Substitutions in an antibody Fv directed at a helix-turn-helix protein

The binder, an antibody Fv, covered a surface of helices and adjoining loops on a helix-turn-helix protein from the Bacteroidota/Chlorobiota group. This surface combined nonpolar side chains, charged groups and accessible backbone. All structures and binding effects described here were computed, not measured.

Target sequence: MLFGNKLRGLREQNGLVLRKVAAVLDIDTATLSKIELGDRQAKREYLPILSELYGINLKELEKLWLTDKVYDIIEEEEQGLNVLKEAAIFYKKSQKVHQ

Starting design: VH: EVQLVQSGAEVKKPGSSVKVSCKASGGTFSKYVYSWVRQAPGQGLEWMGGINLDLDQINYAQKFQGRVTITADESTSTAYMELSSLRSEDTAVYYCARSLYIASTLDSWGQGTLVTVSS VL: NFMLTQPHSVSESPGKTVTISCTRSSGSIGENLMYWYQQRPGSAPTTVIYRNDQRSSGVPDRFSGSIDSSSNSASLTISGLKTEDEADYYCQSGDTSLTSLVFGGGTKLTVL

A model of the two together, with the target as the first chain:
Amino acid sequence: MLFGNKLRGLREQNGLVLRKVAAVLDIDTATLSKIELGDRQAKREYLPILSELYGINLKELEKLWLTDKVYDIIEEEEQGLNVLKEAAIFYKKSQKVHQ
Amino acid sequence: EVQLVQSGAEVKKPGSSVKVSCKASGGTFSKYVYSWVRQAPGQGLEWMGGINLDLDQINYAQKFQGRVTITADESTSTAYMELSSLRSEDTAVYYCARSLYIASTLDSWGQGTLVTVSS
Amino acid sequence: NFMLTQPHSVSESPGKTVTISCTRSSGSIGENLMYWYQQRPGSAPTTVIYRNDQRSSGVPDRFSGSIDSSSNSASLTISGLKTEDEADYYCQSGDTSLTSLVFGGGTKLTVL
């Protein structure tokens, strides 16, 4: 969703057709179409290639890619927002302890 | 390992056109972007546009849209830039440069072609 | 559709450290990749830093690149300055719309 929309925007702004970008990733056109629509998760190994193709910082692509994974997990959960809040608190504490 | 060799210097009159060539050696020509970057005397670098044959992609800087035409011939491994309606402020060194994609580093540069526009 | 602003010139003594800034006028500096080029008089530019902070082959480790999101700027830092570092330096980034490349105005480094 966020990741797929970003990819489609970048591809269209570059004037590139699906077939050409799919060839860069060594995947078929239908697979790339599903990834851009959010119907299929991109493999993590595509991200460095897309970063180079579009000149986008890899960390920005990784953030969007991970956000979509987290959103898929919590999308229909009544407690979704509370889970995210608790995970953020735990993440910050865990990062400081490991320092 | 990759060399970009450009055509020689040119002296042109205002209102005319110039076409500069850039021959690539030592690589797969169609895989890469060939960009054109100019530099007026004592001035900075200015991207004009680029072409990638494998991606069917040609992009022009807005400033040059309508005056610049970038082409490439895979059979001779040569990229071309044609600038029309020349003015004295178009006097510059014109570089070709190679990258994997438009937004990638320009990792190889030609020697530059001086185009002088004078009346 | 954005500008990259560099100081016109910087100078520093041999052995010292200099930092050349490159400020992006719109859009986040951290979203697009930044590249740095060195150009000596009469020569074509050569890449010194690619993808924000990676040195090109053959570039000494005293050259480094960084991004600062709070000031929306990139920096090229050269430590242990040598007289051979005297050159023009350009930053370059792509537009988020990806229809063009943008160079900074360039910085003349003088090593006194």

Binder residues are labelled VH or VL, and target residues carry no chain label. Numbering is sequential along each chain and follows no antibody scheme.

In the starting model, VH D54 and VH Q57 in CDR-H2 met the stretch containing N14, L16 and K20. VH Y101 and VH S104 in CDR-H3 converged on E52, as did VL R51 in CDR-L2. CDR-L1 lay along the target loop from G55 to N57 and also reached K6.

(1) The first candidate changed L to Y at position 33 of VL, in CDR-L1. The leucine had rested against G55, I56 and N57 and shared a backbone hydrogen bond with G55. The substitution was predicted to stabilize the complex, and this candidate became the running best. Tyrosine lost the G55 contacts but stayed against I56 and N57 and hydrogen-bonded to S51 and the backbone of L58. Its hydroxyl probably helped by reaching polar partners that a leucine side chain could not use.

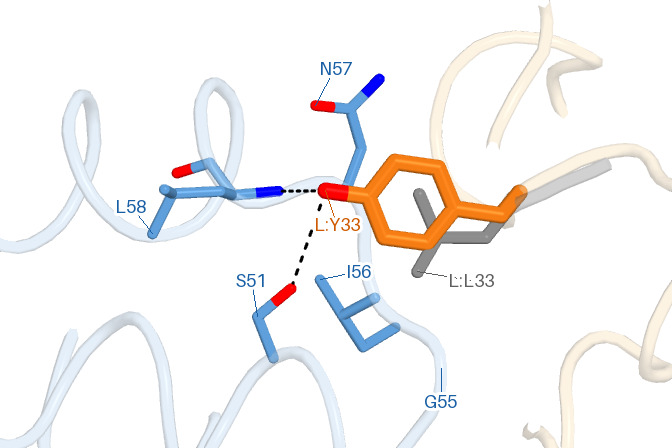
L to Y at position 33 of VL near S51, G55, I56, N57 and L58, with the old side chain gray, the new one orange and target residues blue. Dashes in these pictures mark polar contacts in a single prediction; only those that persist from model to model count as bonds in the text.

(2) In the same loop, E to Y at position 31 of VL replaced a residue that formed a salt bridge with K6 and a backbone hydrogen bond with N57. The model predicted a more stable complex, so the substitution was carried forward. Tyrosine kept the backbone bond, hydrogen-bonded to K6 and lay against I56 and E60. Elsewhere, VL Y33 settled against G55 and the backbone of VL L98 bonded to N14. The added packing may have outweighed the lost charge pair.

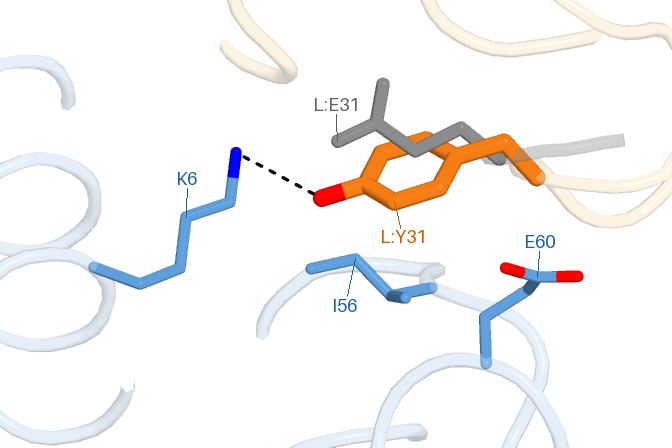
E to Y at position 31 of VL, with K6, I56 and E60.

(3) Y to G at position 33 of VL removed the side chain of a residue then in contact with S51 and the stretch from G55 to L58. This was predicted to destabilize the complex severely, and the running best stood. No reliable binding arrangement emerged. Loss of the ring and hydroxyl, perhaps combined with a more flexible loop, was a plausible cause.

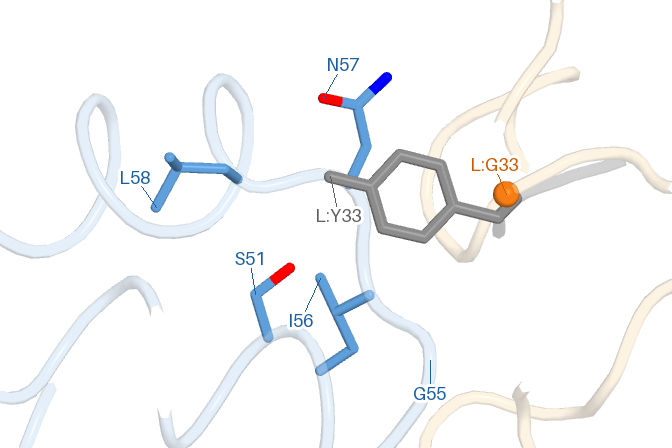
Y to G at position 33 of VL, overlaid on the earlier design's pose, with S51, G55, I56, N57 and L58.

(4) The next candidate carried D to I at position 56 of VH, in CDR-H2, where aspartate had only grazed G15 and K20. A large destabilization was predicted, and aspartate was retained. The variant could not be placed on the target with confidence, and such faint original contacts did not explain the result. Isoleucine, which branches close to the backbone, may have suited the shape of the loop poorly.

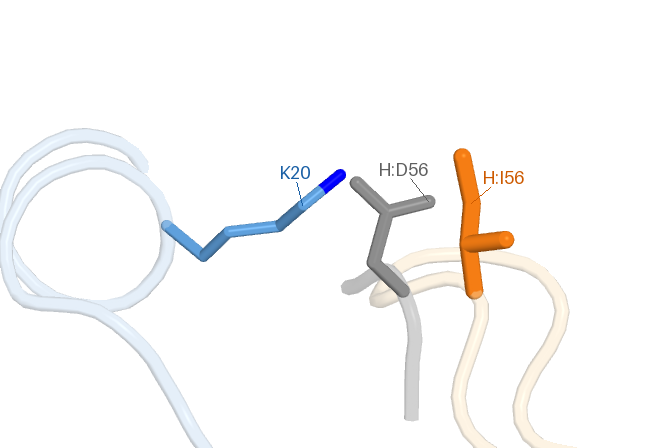
D to I at position 56 of VH, beside K20.

(5) Y to L at position 33 of VL restored the starting residue, now alongside VL Y31, in place of the tyrosine that engaged S51 and G55 through L58. The reversion was predicted to destabilize the complex greatly and was dropped. Its placement on the target was uncertain. Losing the hydroxyl probably contributed, although that alone did not account for the size of the effect, since leucine had been accommodated in the starting interface.

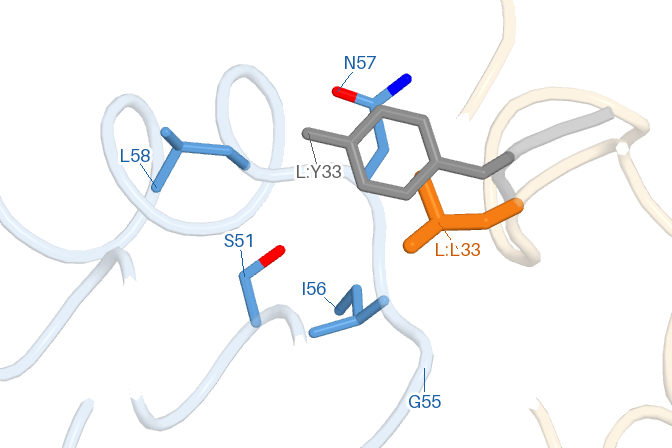
Y to L at position 33 of VL, with S51, G55, I56, N57 and L58.

(6) In CDR-L3, G to Y at position 94 of VL introduced a large side chain where glycine had made no lasting target contact. This candidate was predicted to stabilize the complex and became the running best. The tyrosine hydrogen-bonded to N14 and covered G55, while VL N32 gained a bond to the G55 backbone and VL T96 met Q13. VL Y33 gave up its contacts with G55 and I56. Because G55 has no side chain, it probably left room for a ring to lie close and link two parts of the site.

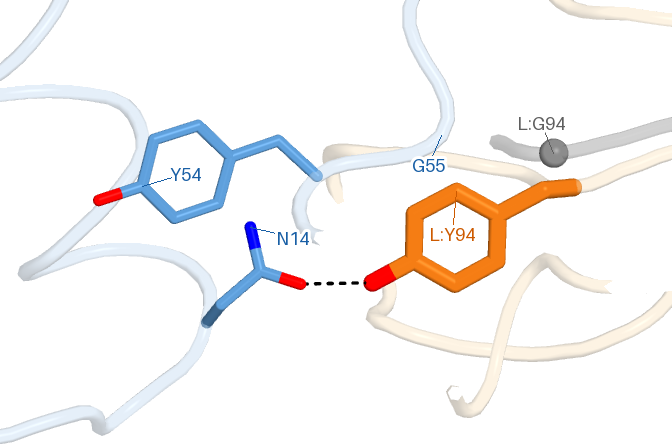
G to Y at position 94 of VL, with N14, Y54 and G55.

(7) L to D at position 55 of VH put a charge where a CDR-H2 leucine had leaned on L16. The prediction was a strongly destabilized complex, and leucine stayed. Aspartate only brushed L16 and K20. New contacts from VH Q57 to G15 and from VL T99 to the Q13 backbone did not compensate. A short, charged side chain was probably a poor partner for the nonpolar surface of L16.

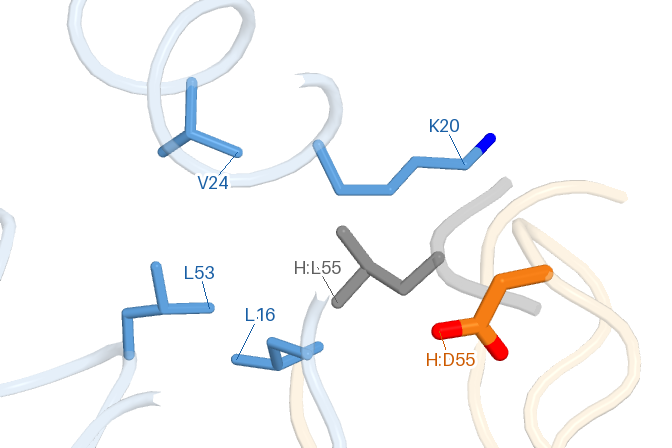
L to D at position 55 of VH, with L16, K20, V24 and L53.

(8) S to P at position 56 of VL altered a CDR-L2 residue with no persistent target contact. Predicted stability was essentially unchanged, and the running best was kept. Proline also stayed clear of the target, which suggested that its rigid backbone was tolerated away from the interface.

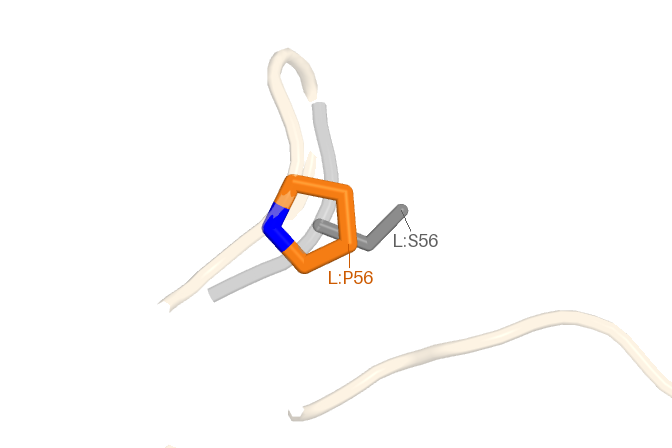
S to P at position 56 of VL, with no target residue near enough to draw.

(9) Another candidate carried S to G at position 100 of VL, in CDR-L3, where serine had no regular partner on the target. It was predicted neither to stabilize nor to destabilize the complex appreciably and was not adopted. Glycine likewise found no partner. The neighboring VL T99 came to rest against Q13, apparently to little effect.

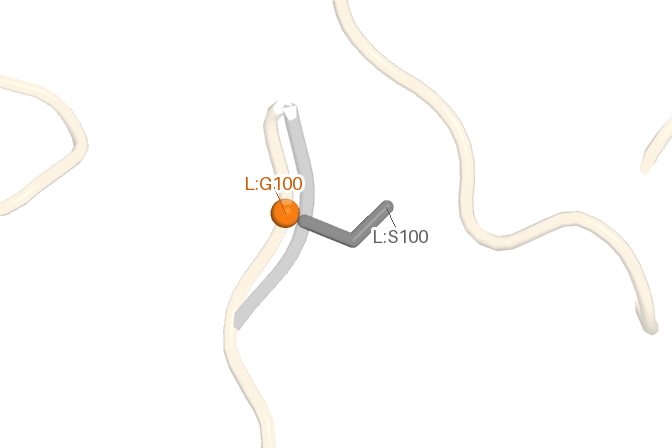
S to G at position 100 of VL, with no target residue within drawing range.

(10) N to D at position 52 of VL exchanged an amide for a carboxylate at a CDR-L2 site in marginal contact with N57. The complex was predicted to be about as stable as before, so asparagine remained. Aspartate formed a hydrogen bond with N57. That bond may only have repaid the cost of drawing a charged group partly out of water.

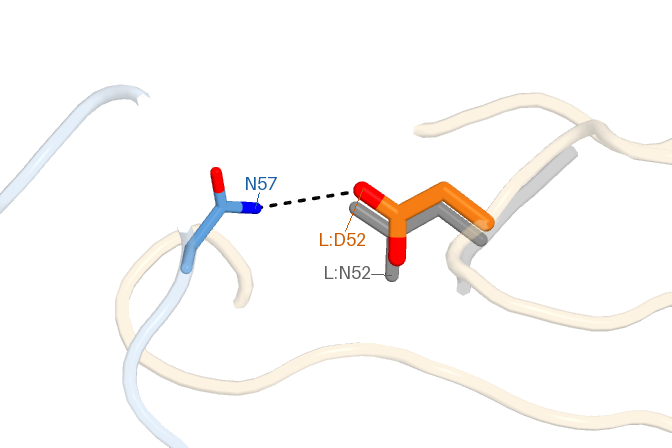
N to D at position 52 of VL, beside N57.

(11) D to Y at position 56 of VH replaced an aspartate that, in the current running best, formed a salt bridge with K20. The substitution left predicted stability about level and was not carried forward. Tyrosine lay against K20, so packing plausibly stood in for the charge pair. The penalty for isoleucine in candidate 4 therefore seemed more a matter of shape than of lost charge, although that candidate had also lacked VL Y94.

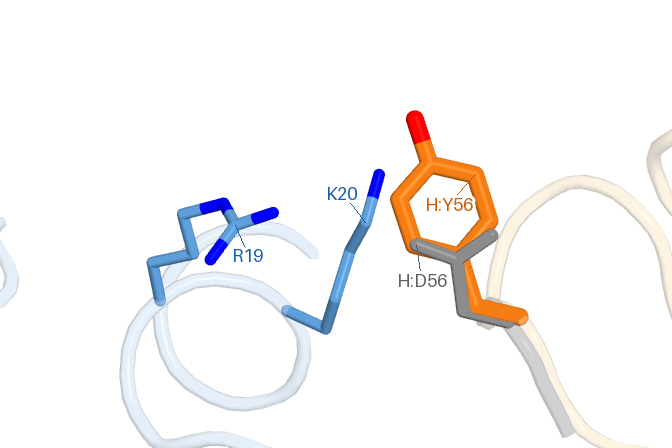
D to Y at position 56 of VH, with R19 and K20.

(12) Y to L at position 33 of VL was tested again, this time with VL Y94 present. VL Y33 had contacted N57 and hydrogen-bonded to S51 and the L58 backbone. Leucine was predicted to destabilize the complex, and tyrosine was retained. The N57 contact survived, but both hydrogen bonds disappeared, which pointed to the hydroxyl as the useful feature. The penalty was smaller than in candidate 5, possibly because VL Y94 now helped to hold the same target loop.

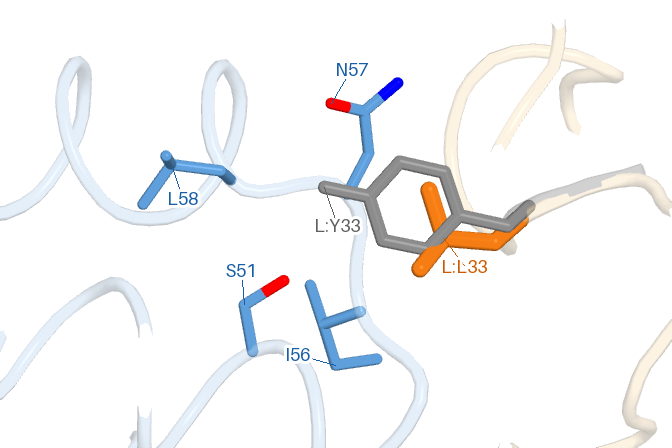
Y to L at position 33 of VL, with S51, I56, N57 and L58.

(13) In CDR-H3, Y to L at position 101 of VH replaced a ring that lay across E52 and L53. A large loss of stability was predicted, and the running best stood. Leucine touched the same two residues, but the surrounding interface shifted. VH L55 moved from L16 to K20 and V24, and VH A103 gained a backbone hydrogen bond with E52. The bonds from VH Q57 to the N14 backbone and from VL Y33 to S51 were lost. The ring may thus have helped to seat both chains on the target.

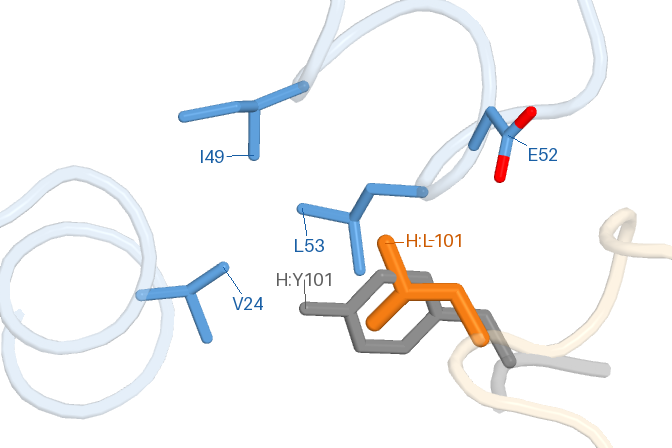
Y to L at position 101 of VH, with V24, I49, E52 and L53.

(14) D to S at position 54 of VH changed a CDR-H2 residue that hydrogen-bonded to K20 through its own backbone. No appreciable change in stability was predicted, and aspartate was kept. Serine made the same bond, while VL T99 gained contact with N14 and VL T96 lost contact with Q13. The exchange probably mattered little because the main chain supplied the interaction.

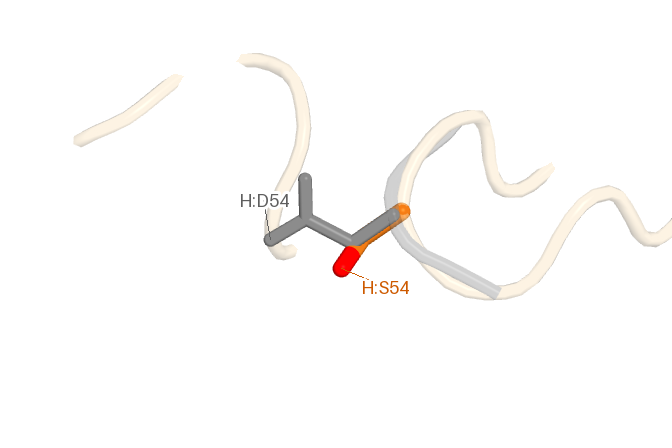
D to S at position 54 of VH, with no target residue close enough to be shown.

(15) L to E at position 55 of VH placed glutamate at the site where leucine contacted L16. This was predicted to destabilize the complex sharply, and the substitution was discarded. Glutamate reached both L16 and K20, and VL T99 bonded to the Q13 backbone, but no salt bridge with K20 appeared. Together with candidate 7, this suggested that reach was insufficient when the side chain brought a negative charge onto a nonpolar patch.

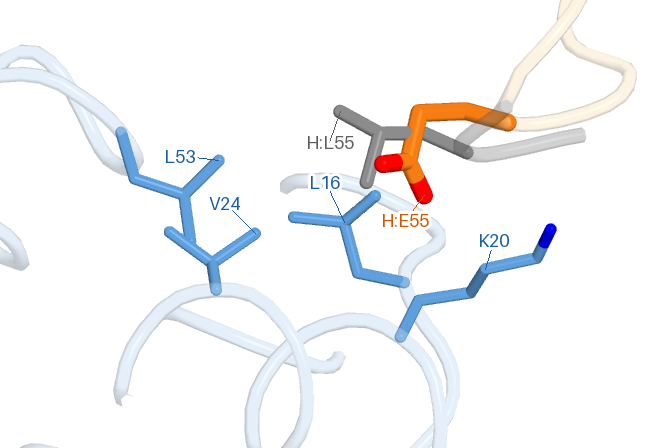
L to E at position 55 of VH, with L16, K20, V24 and L53.

The best design overall was candidate 6, which combined three VL substitutions: E to Y at position 31, L to Y at position 33 and G to Y at position 94. It was predicted to form a far more stable complex than the starting design, and its interface was modelled with confidence.

Final design: VH: EVQLVQSGAEVKKPGSSVKVSCKASGGTFSKYVYSWVRQAPGQGLEWMGGINLDLDQINYAQKFQGRVTITADESTSTAYMELSSLRSEDTAVYYCARSLYIASTLDSWGQGTLVTVSS VL: NFMLTQPHSVSESPGKTVTISCTRSSGSIGYNYMYWYQQRPGSAPTTVIYRNDQRSSGVPDRFSGSIDSSSNSASLTISGLKTEDEADYYCQSYDTSLTSLVFGGGTKLTVL

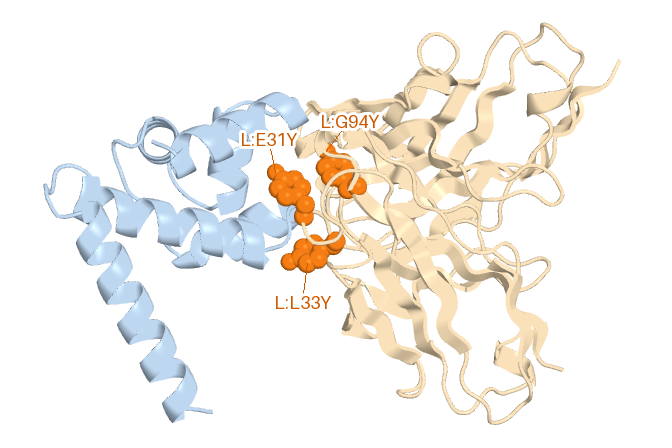
The whole final complex, with the target pale blue, the binder pale orange and the side chains that differ from the start as orange spheres.

Against this target, the predictions favored side chains that could both pack and hydrogen-bond around the loop from G55 to N57. Tyrosine served at VL 31 against K6 and I56, at VL 33 against S51, N57 and L58, and at VL 94 against N14 and G55. They also favored a nonpolar leucine at VH 55 against L16 and an aromatic tyrosine at VH 101 over E52 and L53. Polar contacts from VH Q57 to N14, and from VH S104 and VL R51 to E52, supported the modelled interface but were never varied. VH 54 tolerated serine, and VH 56 accepted either aspartate or tyrosine. The predictions argued against acidic residues at VH 55, isoleucine at VH 56, leucine at VH 101, and leucine or glycine at VL 33.